The target was a DUF4920 domain-containing protein from Bdellovibrio.

Target sequence: MKKMIFVLVTVFSMSAFADKNFGAGAKFADAVPMSKIMKNPESYVGKEVTVSGVIVDVCEKRGCWMQLTSDYQNEKVRIKVNDGEIVFPLESRGKKAAAKGEFKKINLSLEQTKNYLQHIAEENKKPFDPASVKEAMVVYQVQATGAVIQGN

Starting minibinder sequence: DEEFLKYFSRSQREQLLDMARRYKRRIDALPDDEHREFNRIKQEVVDDLRRVIRENGLDMDAVVSLLMSQNDIPDAPFMLDIKLELTQ

The predicted pose of the binder on its target:
């Protein structure tokens, strides 16, 4: 008896890689836009929040922080994790991410702002002029227990 | 510089800088994937700075500004973590 060979053309190869969870994970659908938070940021400080954006910076050495874009005046939000519990890959820059954790703010003086931005620019190998800094900044941070980074 | 002398004696300034240099040497000696010792060192920095600030009546923001202005300290992202802990 001859067995017939069926050629089944299945289109499965167009699937993107699944989103990757870190720590306790996070959901994009739970994200609150920074523009909403910034209407009254004090009401969020110390509370759990999910934020989302595009990854623009990742800590090169220990992967213990990243920065996301936001919808608020081109501000970035810093995602900080406990070292060793979550490690963000450098190759994830440019991907969408969400992070869940305690919302915090860090007020900097003008001189602290200049020094902070100088070190970030040096780490990213970008020019920086301290005289361009006219105002002290606030660093908005999520102390994250979970994150998700978008797949392809 | 001269601006810090209204916040610290010269001896206090050198104590803070020597402390920061010792911690930076310990951190720089760690492998990049050494997280546990790095976290321990970070907590030691917080505890030492709290103690020195409290015992000498120092201005916390002036201490942080002094340390962030130096090239021979842990990096500025590390100092954000320190400042956050000191303000809690």
């Amino acid at each position: 008896m001859k067995k017939m060979i069926f050629v089944l053309v299945t289109v499965f190869s167009m699937s993107a890689f699944a989103d990757k969870n870190f720590g306790a994970g996070a959901k994009f659908a739970d994200a609150v836009p920074m523009s909403k938070i910034m209407k009254n940021p004090e009401s969020y400080v110390g509370k759990e929040v999910t934020v989302s954006g595009v990854i623009v910076d990742v800590c090169e050495k220990r992967g213990c922080w990243m920065q996301l874009t936001s919808d608020y005046q081109n501000e970035k939000v810093r995602i900080k994790v406990n070292d060793g519990e979550i490690v963000f890959p450098l190759e994830s820059r440019g991907k969408k991410a969400a992070a869940k954790g305690e919302f915090k703010k860090i007020n900097l003086s003008l001189e602290q702002t200049k020094n902070y931005l100088q070190h970030i620019a040096e780490e990213n190998k970008k020019p920086f002029d301290p005289a361009s800094v006219k105002e002290a900044m606030v660093v908005y941070q999520v102390q994250a227990t979970g994150a998700v980074i978008q797949g392809n | 510089d001269e601006e810090f002398l209204k916040y610290f004696s010269r001896s206090q300034r050198e104590q803070l800088l020597d402390m920061a240099r010792r911690y930076k040497r310990r951190i720089d000696a760690l492998p990049d994937d050494e997280h546990r010792e790095f976290n321990r060192i970070k907590q030691e920095v917080v505890d030492d700075l709290r103690r020195v600030i409290r015992e000498n009546g120092l201005d916390m923001d002036a201490v942080v500004s002094l340390l962030m202005s130096q090239n021979d300290i842990p990096d500025a992202p590390f100092m954000l973590d320190i400042k956050l802990e000191l303000t809690q």

Nothing here rests on binding measurements; every structure and outcome was computed.

Once F38E was made, the predicted interaction with the target was severely undermined. Phe38, in the binder's third helix, had rested against the target's loop residues Arg62 and Asp83. Glutamate formed a salt bridge with Arg62 but let go of Asp83, and the binder's Glu34 lost its backbone hydrogen bond to Arg62. The charge pair was probably a poor exchange for a broad ring, particularly near an acidic neighbour.

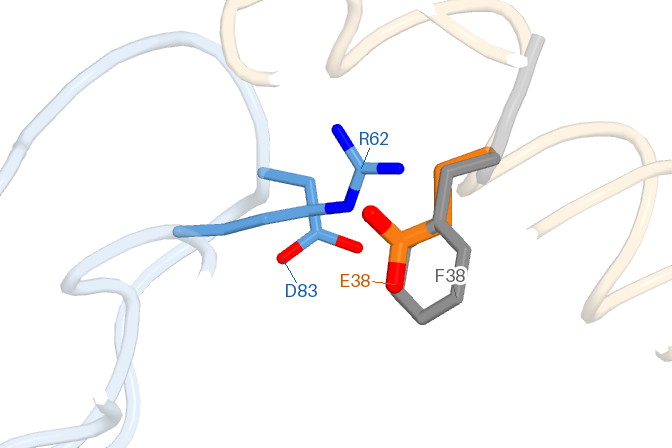
F38E is shown beside the target's Arg62 and Asp83, with the old side chain gray, the new one orange and target residues blue. The close-ups each come from a single predicted structure, whose polar contacts are dashed; a bond that most other predictions lack is treated as absent in the text.

Predicted affinity after L30R stood far below that of the current lead, still the starting design. Leu30, in a binder loop, had only grazed the target's Arg62, and arginine put a second positive charge beside it. The neighbouring binder residues Pro31 and Glu34 lost their backbone hydrogen bonds to Arg62, and Asp32 left the target's Lys61, as though repulsion had pushed the loops apart.

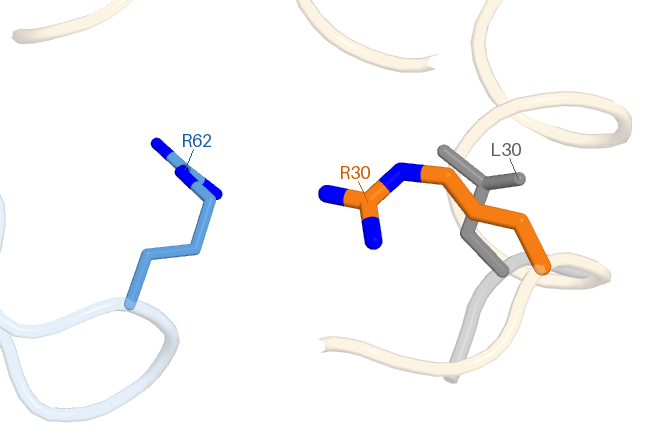
L30R is shown with the target's Arg62.

The A76L+L84A variant was predicted to bind much less tightly than the current lead. Both positions lay in the binder's fifth helix. Leu76 met the target's Tyr116 and His119 just as alanine had, while Ala84 kept the target's Ile106 but no longer reached Lys104. The binder's Leu80 also slipped off Ile106. Crowding at one position or lost surface at the other could have been responsible.

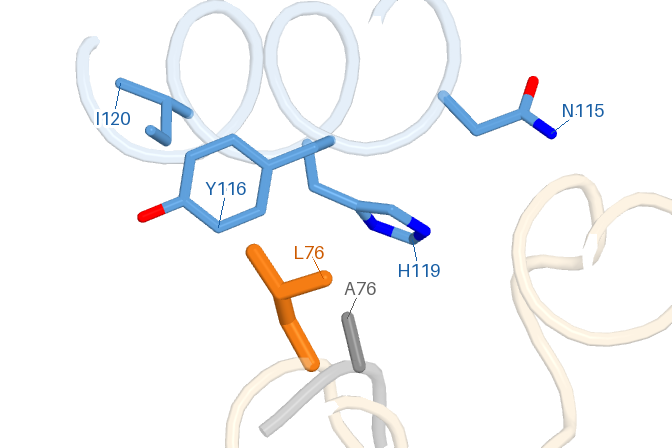
A76L is shown with the target's Asn115, Tyr116, His119 and Ile120.

The design carrying F4Y outperformed the current lead in the predictions and took its place. Phe4, in the binder's first helix, had made no lasting contact with the target. Tyrosine kept the ring and added a hydroxyl, and it hydrogen-bonded to the target's helical Glu111. That bond apparently outweighed the like charge of the binder's Glu3, which now also lay near Glu111.

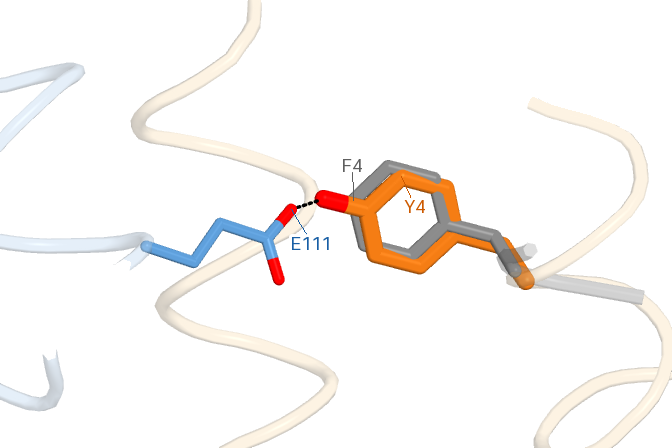
F4Y is shown with the target's Glu111.

With L80R, the modelled interaction was badly weakened. Leu80, in the binder's fifth helix, had nestled among the target's Arg78, Ile106, Leu108, Tyr116 and Val139. The variant could not be placed reliably on the target, so its contacts were unknown. A largely hydrophobic site already bordered by an arginine would be expected to resist another positive charge.

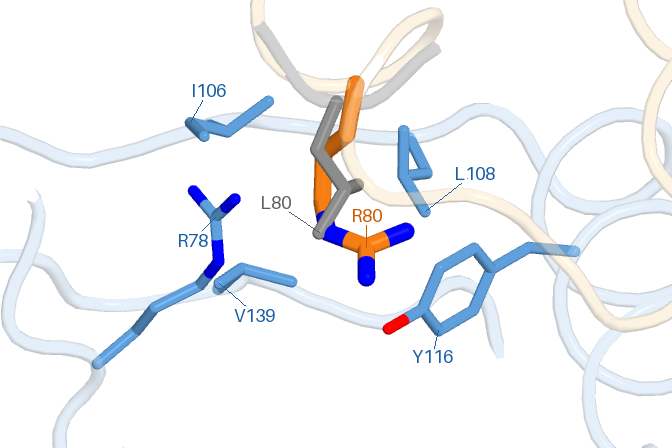
The L80R variant is laid onto the earlier design's pose, with the target's Arg78, Ile106, Leu108, Tyr116 and Val139.

Computed affinity after V64T fell well short of the current lead's. Val64, in the binder's fourth helix, had leaned on the target's Gln112, and the similarly sized threonine hydrogen-bonded to it instead. Small contacts appeared elsewhere, but the bond from the binder's Tyr4 to the target's Glu111 disappeared. That loss may have contributed, though the contacts did not fully explain so large a drop.

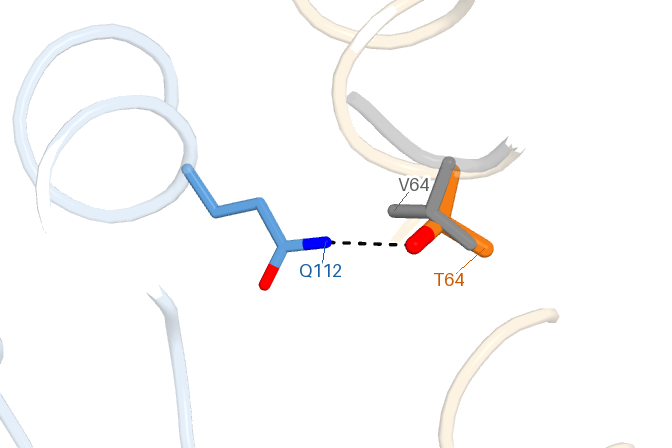
V64T is shown with the target's Gln112.

The N39E variant was predicted to bind more tightly than the current lead, and the edit was carried forward. Asn39, in the binder's third helix, had lain against the target's Asp83. The longer, negative glutamate formed a salt bridge with the target's Lys80 and touched Asn82, while the binder's Arg36 settled against the target's Gly84. The bridge plausibly more than repaid the lost contacts of the binder's Glu34 and Val64.

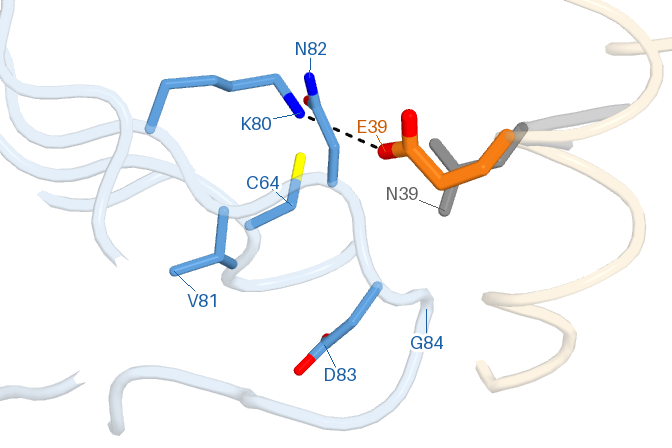
N39E is shown with the target's Lys80, Asn82, Asp83 and Gly84.

A76E left the design far behind the current lead in the predictions. The binder's Ala76 had sat against Tyr116 and Ile120 on the target's helix, with a backbone hydrogen bond to Glu123. Glutamate touched Tyr116 and His119 but lost Ile120 and Glu123, and the binder's Met68 and Gln70 gave up their backbone bonds to His119. The larger side chain probably disturbed a close fit, and its charge may have repelled Glu123.

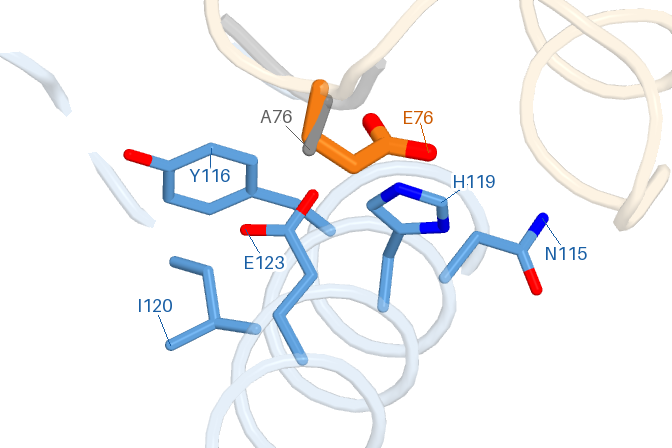
A76E is shown with the target's Tyr116, His119, Ile120 and Glu123.

Once D32L+P77H was introduced, the predicted interaction was strengthened, and this design became the current lead. In the binder's loop, Asp32 had touched the target's Lys61; leucine instead lay along Arg62 and made a backbone hydrogen bond to it. In the fifth helix, His77 kept proline's contact with the target's Trp65 and its backbone bond to Arg78, and added hydrogen bonds to Arg78 and Tyr116, which proline's side chain could not offer. Either edit, or both, could have produced the gain.

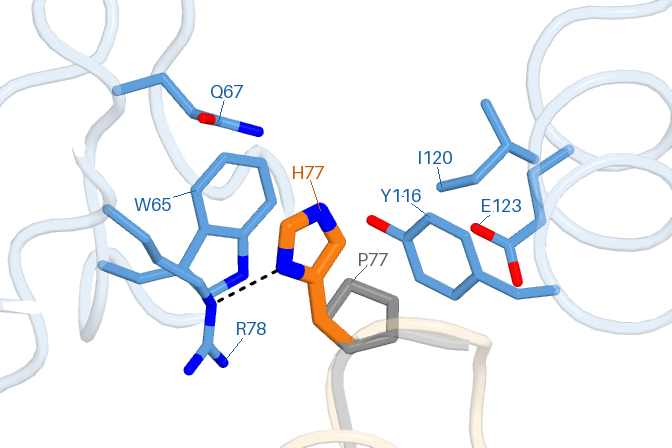
P77H is shown with the target's Trp65, Arg78 and Tyr116.

Expected affinity after E3R+S65E was about level with that of the current lead, so neither edit was kept. Arg3 turned the binder's like-charge encounter with the target's Glu111 into a salt bridge. In the fourth helix, Glu65 traded serine's hydrogen bond to the target's Gln112 for one to Ser109, while lying against Glu111 and Gln112. The binder's Tyr4 and His77 lost their bonds to Glu111 and Tyr116, respectively, so gains and losses may have cancelled.

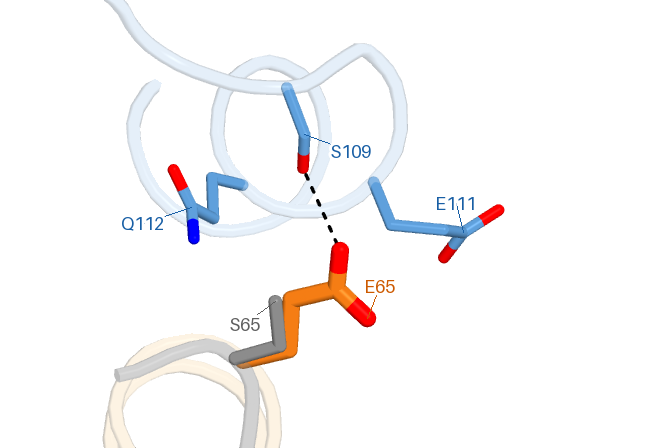
S65E is shown with the target's Ser109, Glu111 and Gln112.

The F38Y variant was predicted to bind about as tightly as the current lead and was not retained. Tyrosine rested on the target's Arg62 as phenylalanine had, with no new hydrogen bond for its hydroxyl. The binder's Leu32 no longer lay along Arg62, and His77 lost its backbone bond to the target's Arg78, at little apparent cost. Taken with F38E, this suggested that the aromatic ring was what mattered.

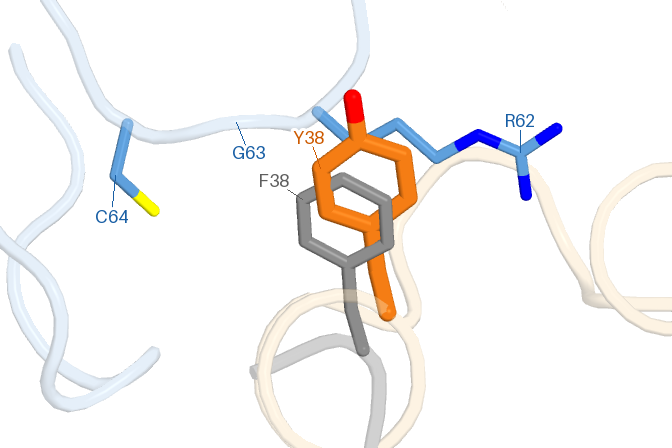
F38Y is shown with the target's Arg62, Gly63 and Cys64.

The Q88L design roughly matched the current lead in the predictions, leaving the lead unchanged. Gln88, the binder's last residue, had hydrogen-bonded to the target's Lys104, which leucine merely brushed. The bond from the binder's His77 to the target's Tyr116 also went. A polar contact at a chain end, where water competes readily, was probably worth little.

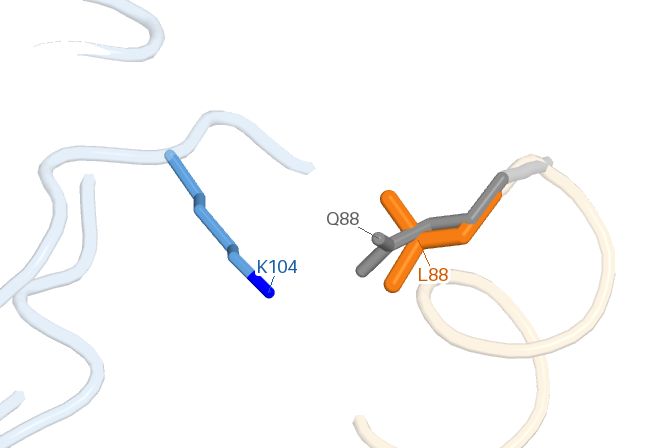
Q88L is shown with the target's Lys104.

With L84D, the modelled interaction was essentially preserved, and the edit was set aside. The binder's Leu84 had lain against Lys104 and Ile106 on a target strand. Aspartate kept both contacts, adding a salt bridge to Lys104 and a hydrogen bond to the target's Gln141. These may only have paid for stripping water from a carboxylate and giving up hydrophobic surface.

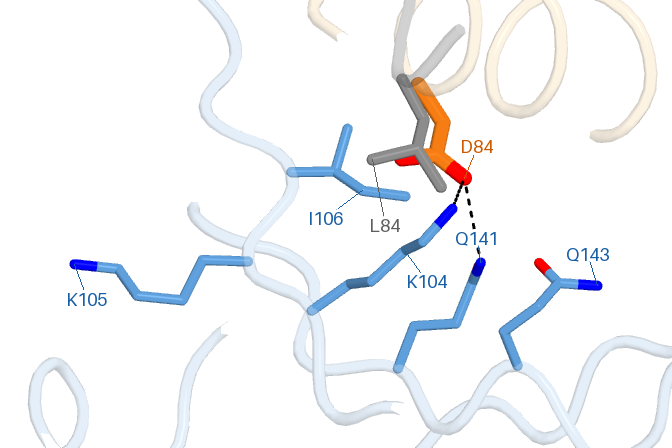
L84D is shown with the target's Lys104, Ile106 and Gln141.

Predicted affinity after P74Q+A76V stood below that of the current lead. Pro74, in a binder loop, had just skimmed the target's Lys61, and glutamine found no stable partner. Val76 kept the target's Tyr116 and His119 but lost alanine's contacts with Ile120 and Glu123, while the binder's Gln70 and Ile73 came away from His119. The resemblance to A76E suggested crowding, although removing the proline could also have mattered.

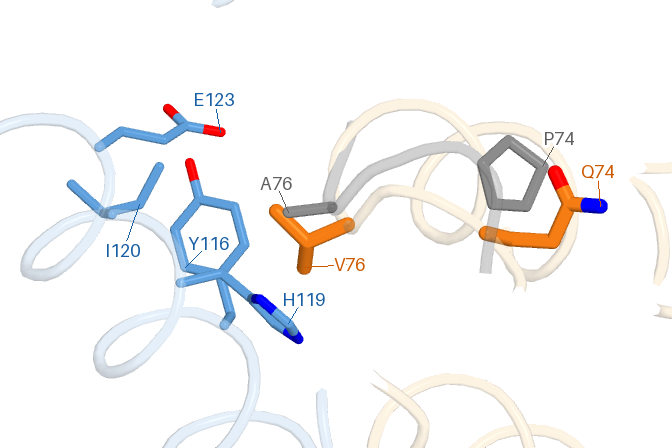
A76V, made together with P74Q, is shown with the target's Tyr116, His119, Ile120 and Glu123.

The A76F variant was predicted to bind far less tightly than the current lead. Phenylalanine likewise touched the target's Tyr116 and His119 and lost Ile120 and Glu123. The binder's Met68 left Tyr116, and Gln70 and Ile73 left His119. Since an uncharged ring was as damaging as glutamate in broad terms, size seemed the common cause: alanine let the binder approach the target's helix closely.

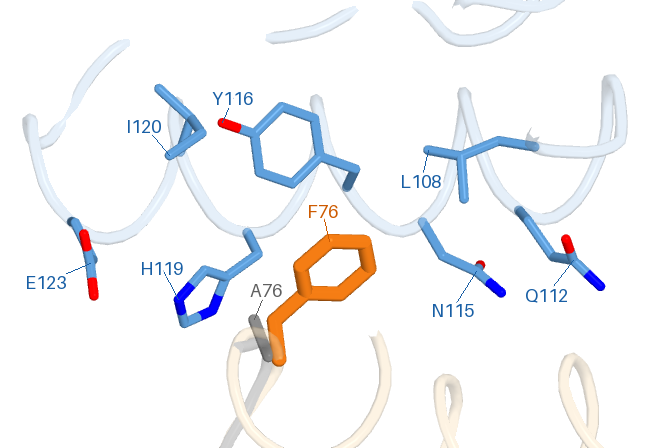
A76F is shown with the target's Tyr116, His119, Ile120 and Glu123.

The L80S design underperformed the current lead by a wide predicted margin. The binder's Leu80 had been in contact with the target's Arg78, Leu108, Tyr116 and Val139, and with serine no dependable binding arrangement emerged. Small and polar, serine would leave that site unfilled. Together with L80R, this pointed to a need for hydrophobic bulk.

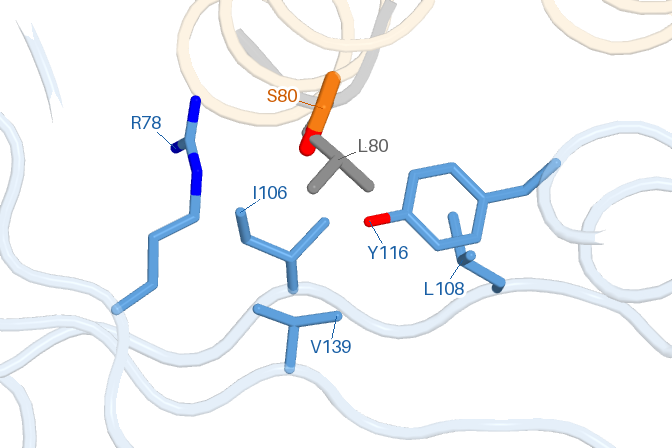
The L80S variant is laid onto the earlier design's pose, with the target's Arg78, Leu108, Tyr116 and Val139.

Once Y4R+L84D was made, the predicted interaction remained much as in the current lead, which stayed in place. Arg4 replaced tyrosine's hydrogen bond to the target's Glu111 with a salt bridge, and the binder's Glu3 no longer lay near that residue. Asp84 again added bonds to the target's Lys104 and Gln141. As L84D alone had been neutral, arginine and tyrosine appeared to be comparable partners for Glu111.

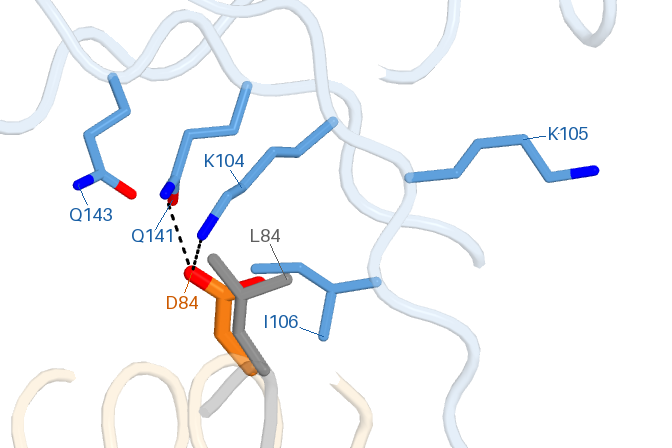
L84D, made together with Y4R, is shown with the target's Lys104, Ile106 and Gln141.

Computed affinity after E39W+L80I was lower than the current lead's. Trp39 lay against the target's Asn82 and Asp83 and hydrogen-bonded to the Asn82 backbone, but gave up glutamate's salt bridge with the target's Lys80. The binder's Ile80 kept all of leucine's partners. The missing bridge was the more visible explanation, though a poorer fit of the branched isoleucine could not be excluded.

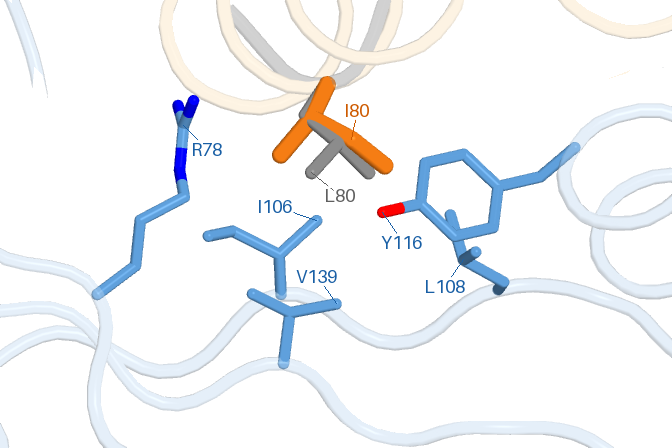
L80I is shown with the target's Arg78, Leu108, Tyr116 and Val139.

The H35F variant was predicted to bind about as well as the current lead and was not adopted. His35, in the binder's third helix, had touched the target's Arg62, Gly84 and Val87 and hydrogen-bonded to the Arg62 backbone. Phenylalanine kept the packing without that bond. The binder's Leu32 and His77 lost bonds to Arg62 and Tyr116, respectively, while Phe38 reached the target's Gly63. Filling the space with a ring seemed to count for more than polarity.

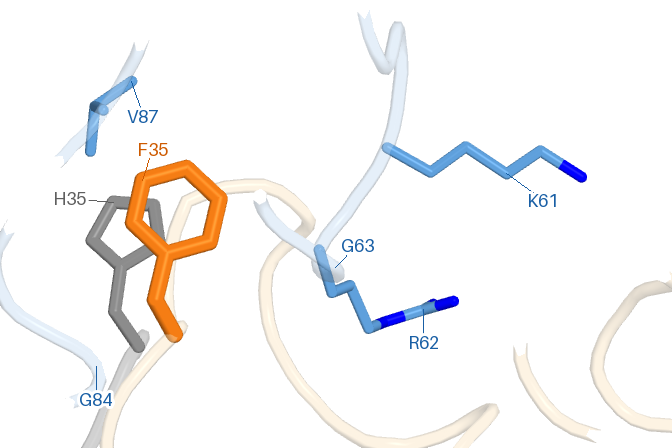
H35F is shown with the target's Arg62, Gly84 and Val87.

The best design overall carried F4Y+D32L+N39E+P77H. It was predicted to bind far better than the starting design, with a confidently modelled interface.

Final sequence: DEEYLKYFSRSQREQLLDMARRYKRRIDALPLDEHREFERIKQEVVDDLRRVIRENGLDMDAVVSLLMSQNDIPDAHFMLDIKLELTQ

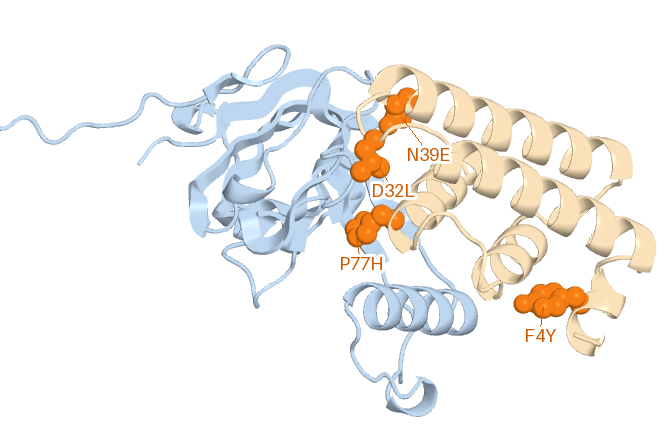
The whole final complex is shown with the target pale blue, the binder pale orange and the side chains that differ from the start as orange spheres.

The predictions favored a binder anchored by its fifth helix, with a hydrophobic leucine at position 80 against the target's Leu108, Tyr116 and Val139, and a small alanine at 76 against the target's helix. Arginine or serine at 80 was strongly disfavored, and every design with a larger residue at 76 fell back. Histidine at 77, offering hydrogen bonds to the target's Arg78 and Tyr116, was favored together with leucine at 32, their separate contributions unknown.

Around the target's Arg62, the predictions favored rings at binder positions 35 and 38, and argued against an acid at 38 or a positive charge at 30. They favored glutamate at 39 for the target's Lys80, tyrosine or apparently arginine at 4 for the target's Glu111, and valine over threonine at 64. Positions 84 and 88 were more forgiving, accepting aspartate and leucine, respectively. An added salt bridge or hydrogen bond was no guarantee of better predicted binding, and the favored edits were those that added contacts while keeping the hydrophobic anchor and the close fit around it.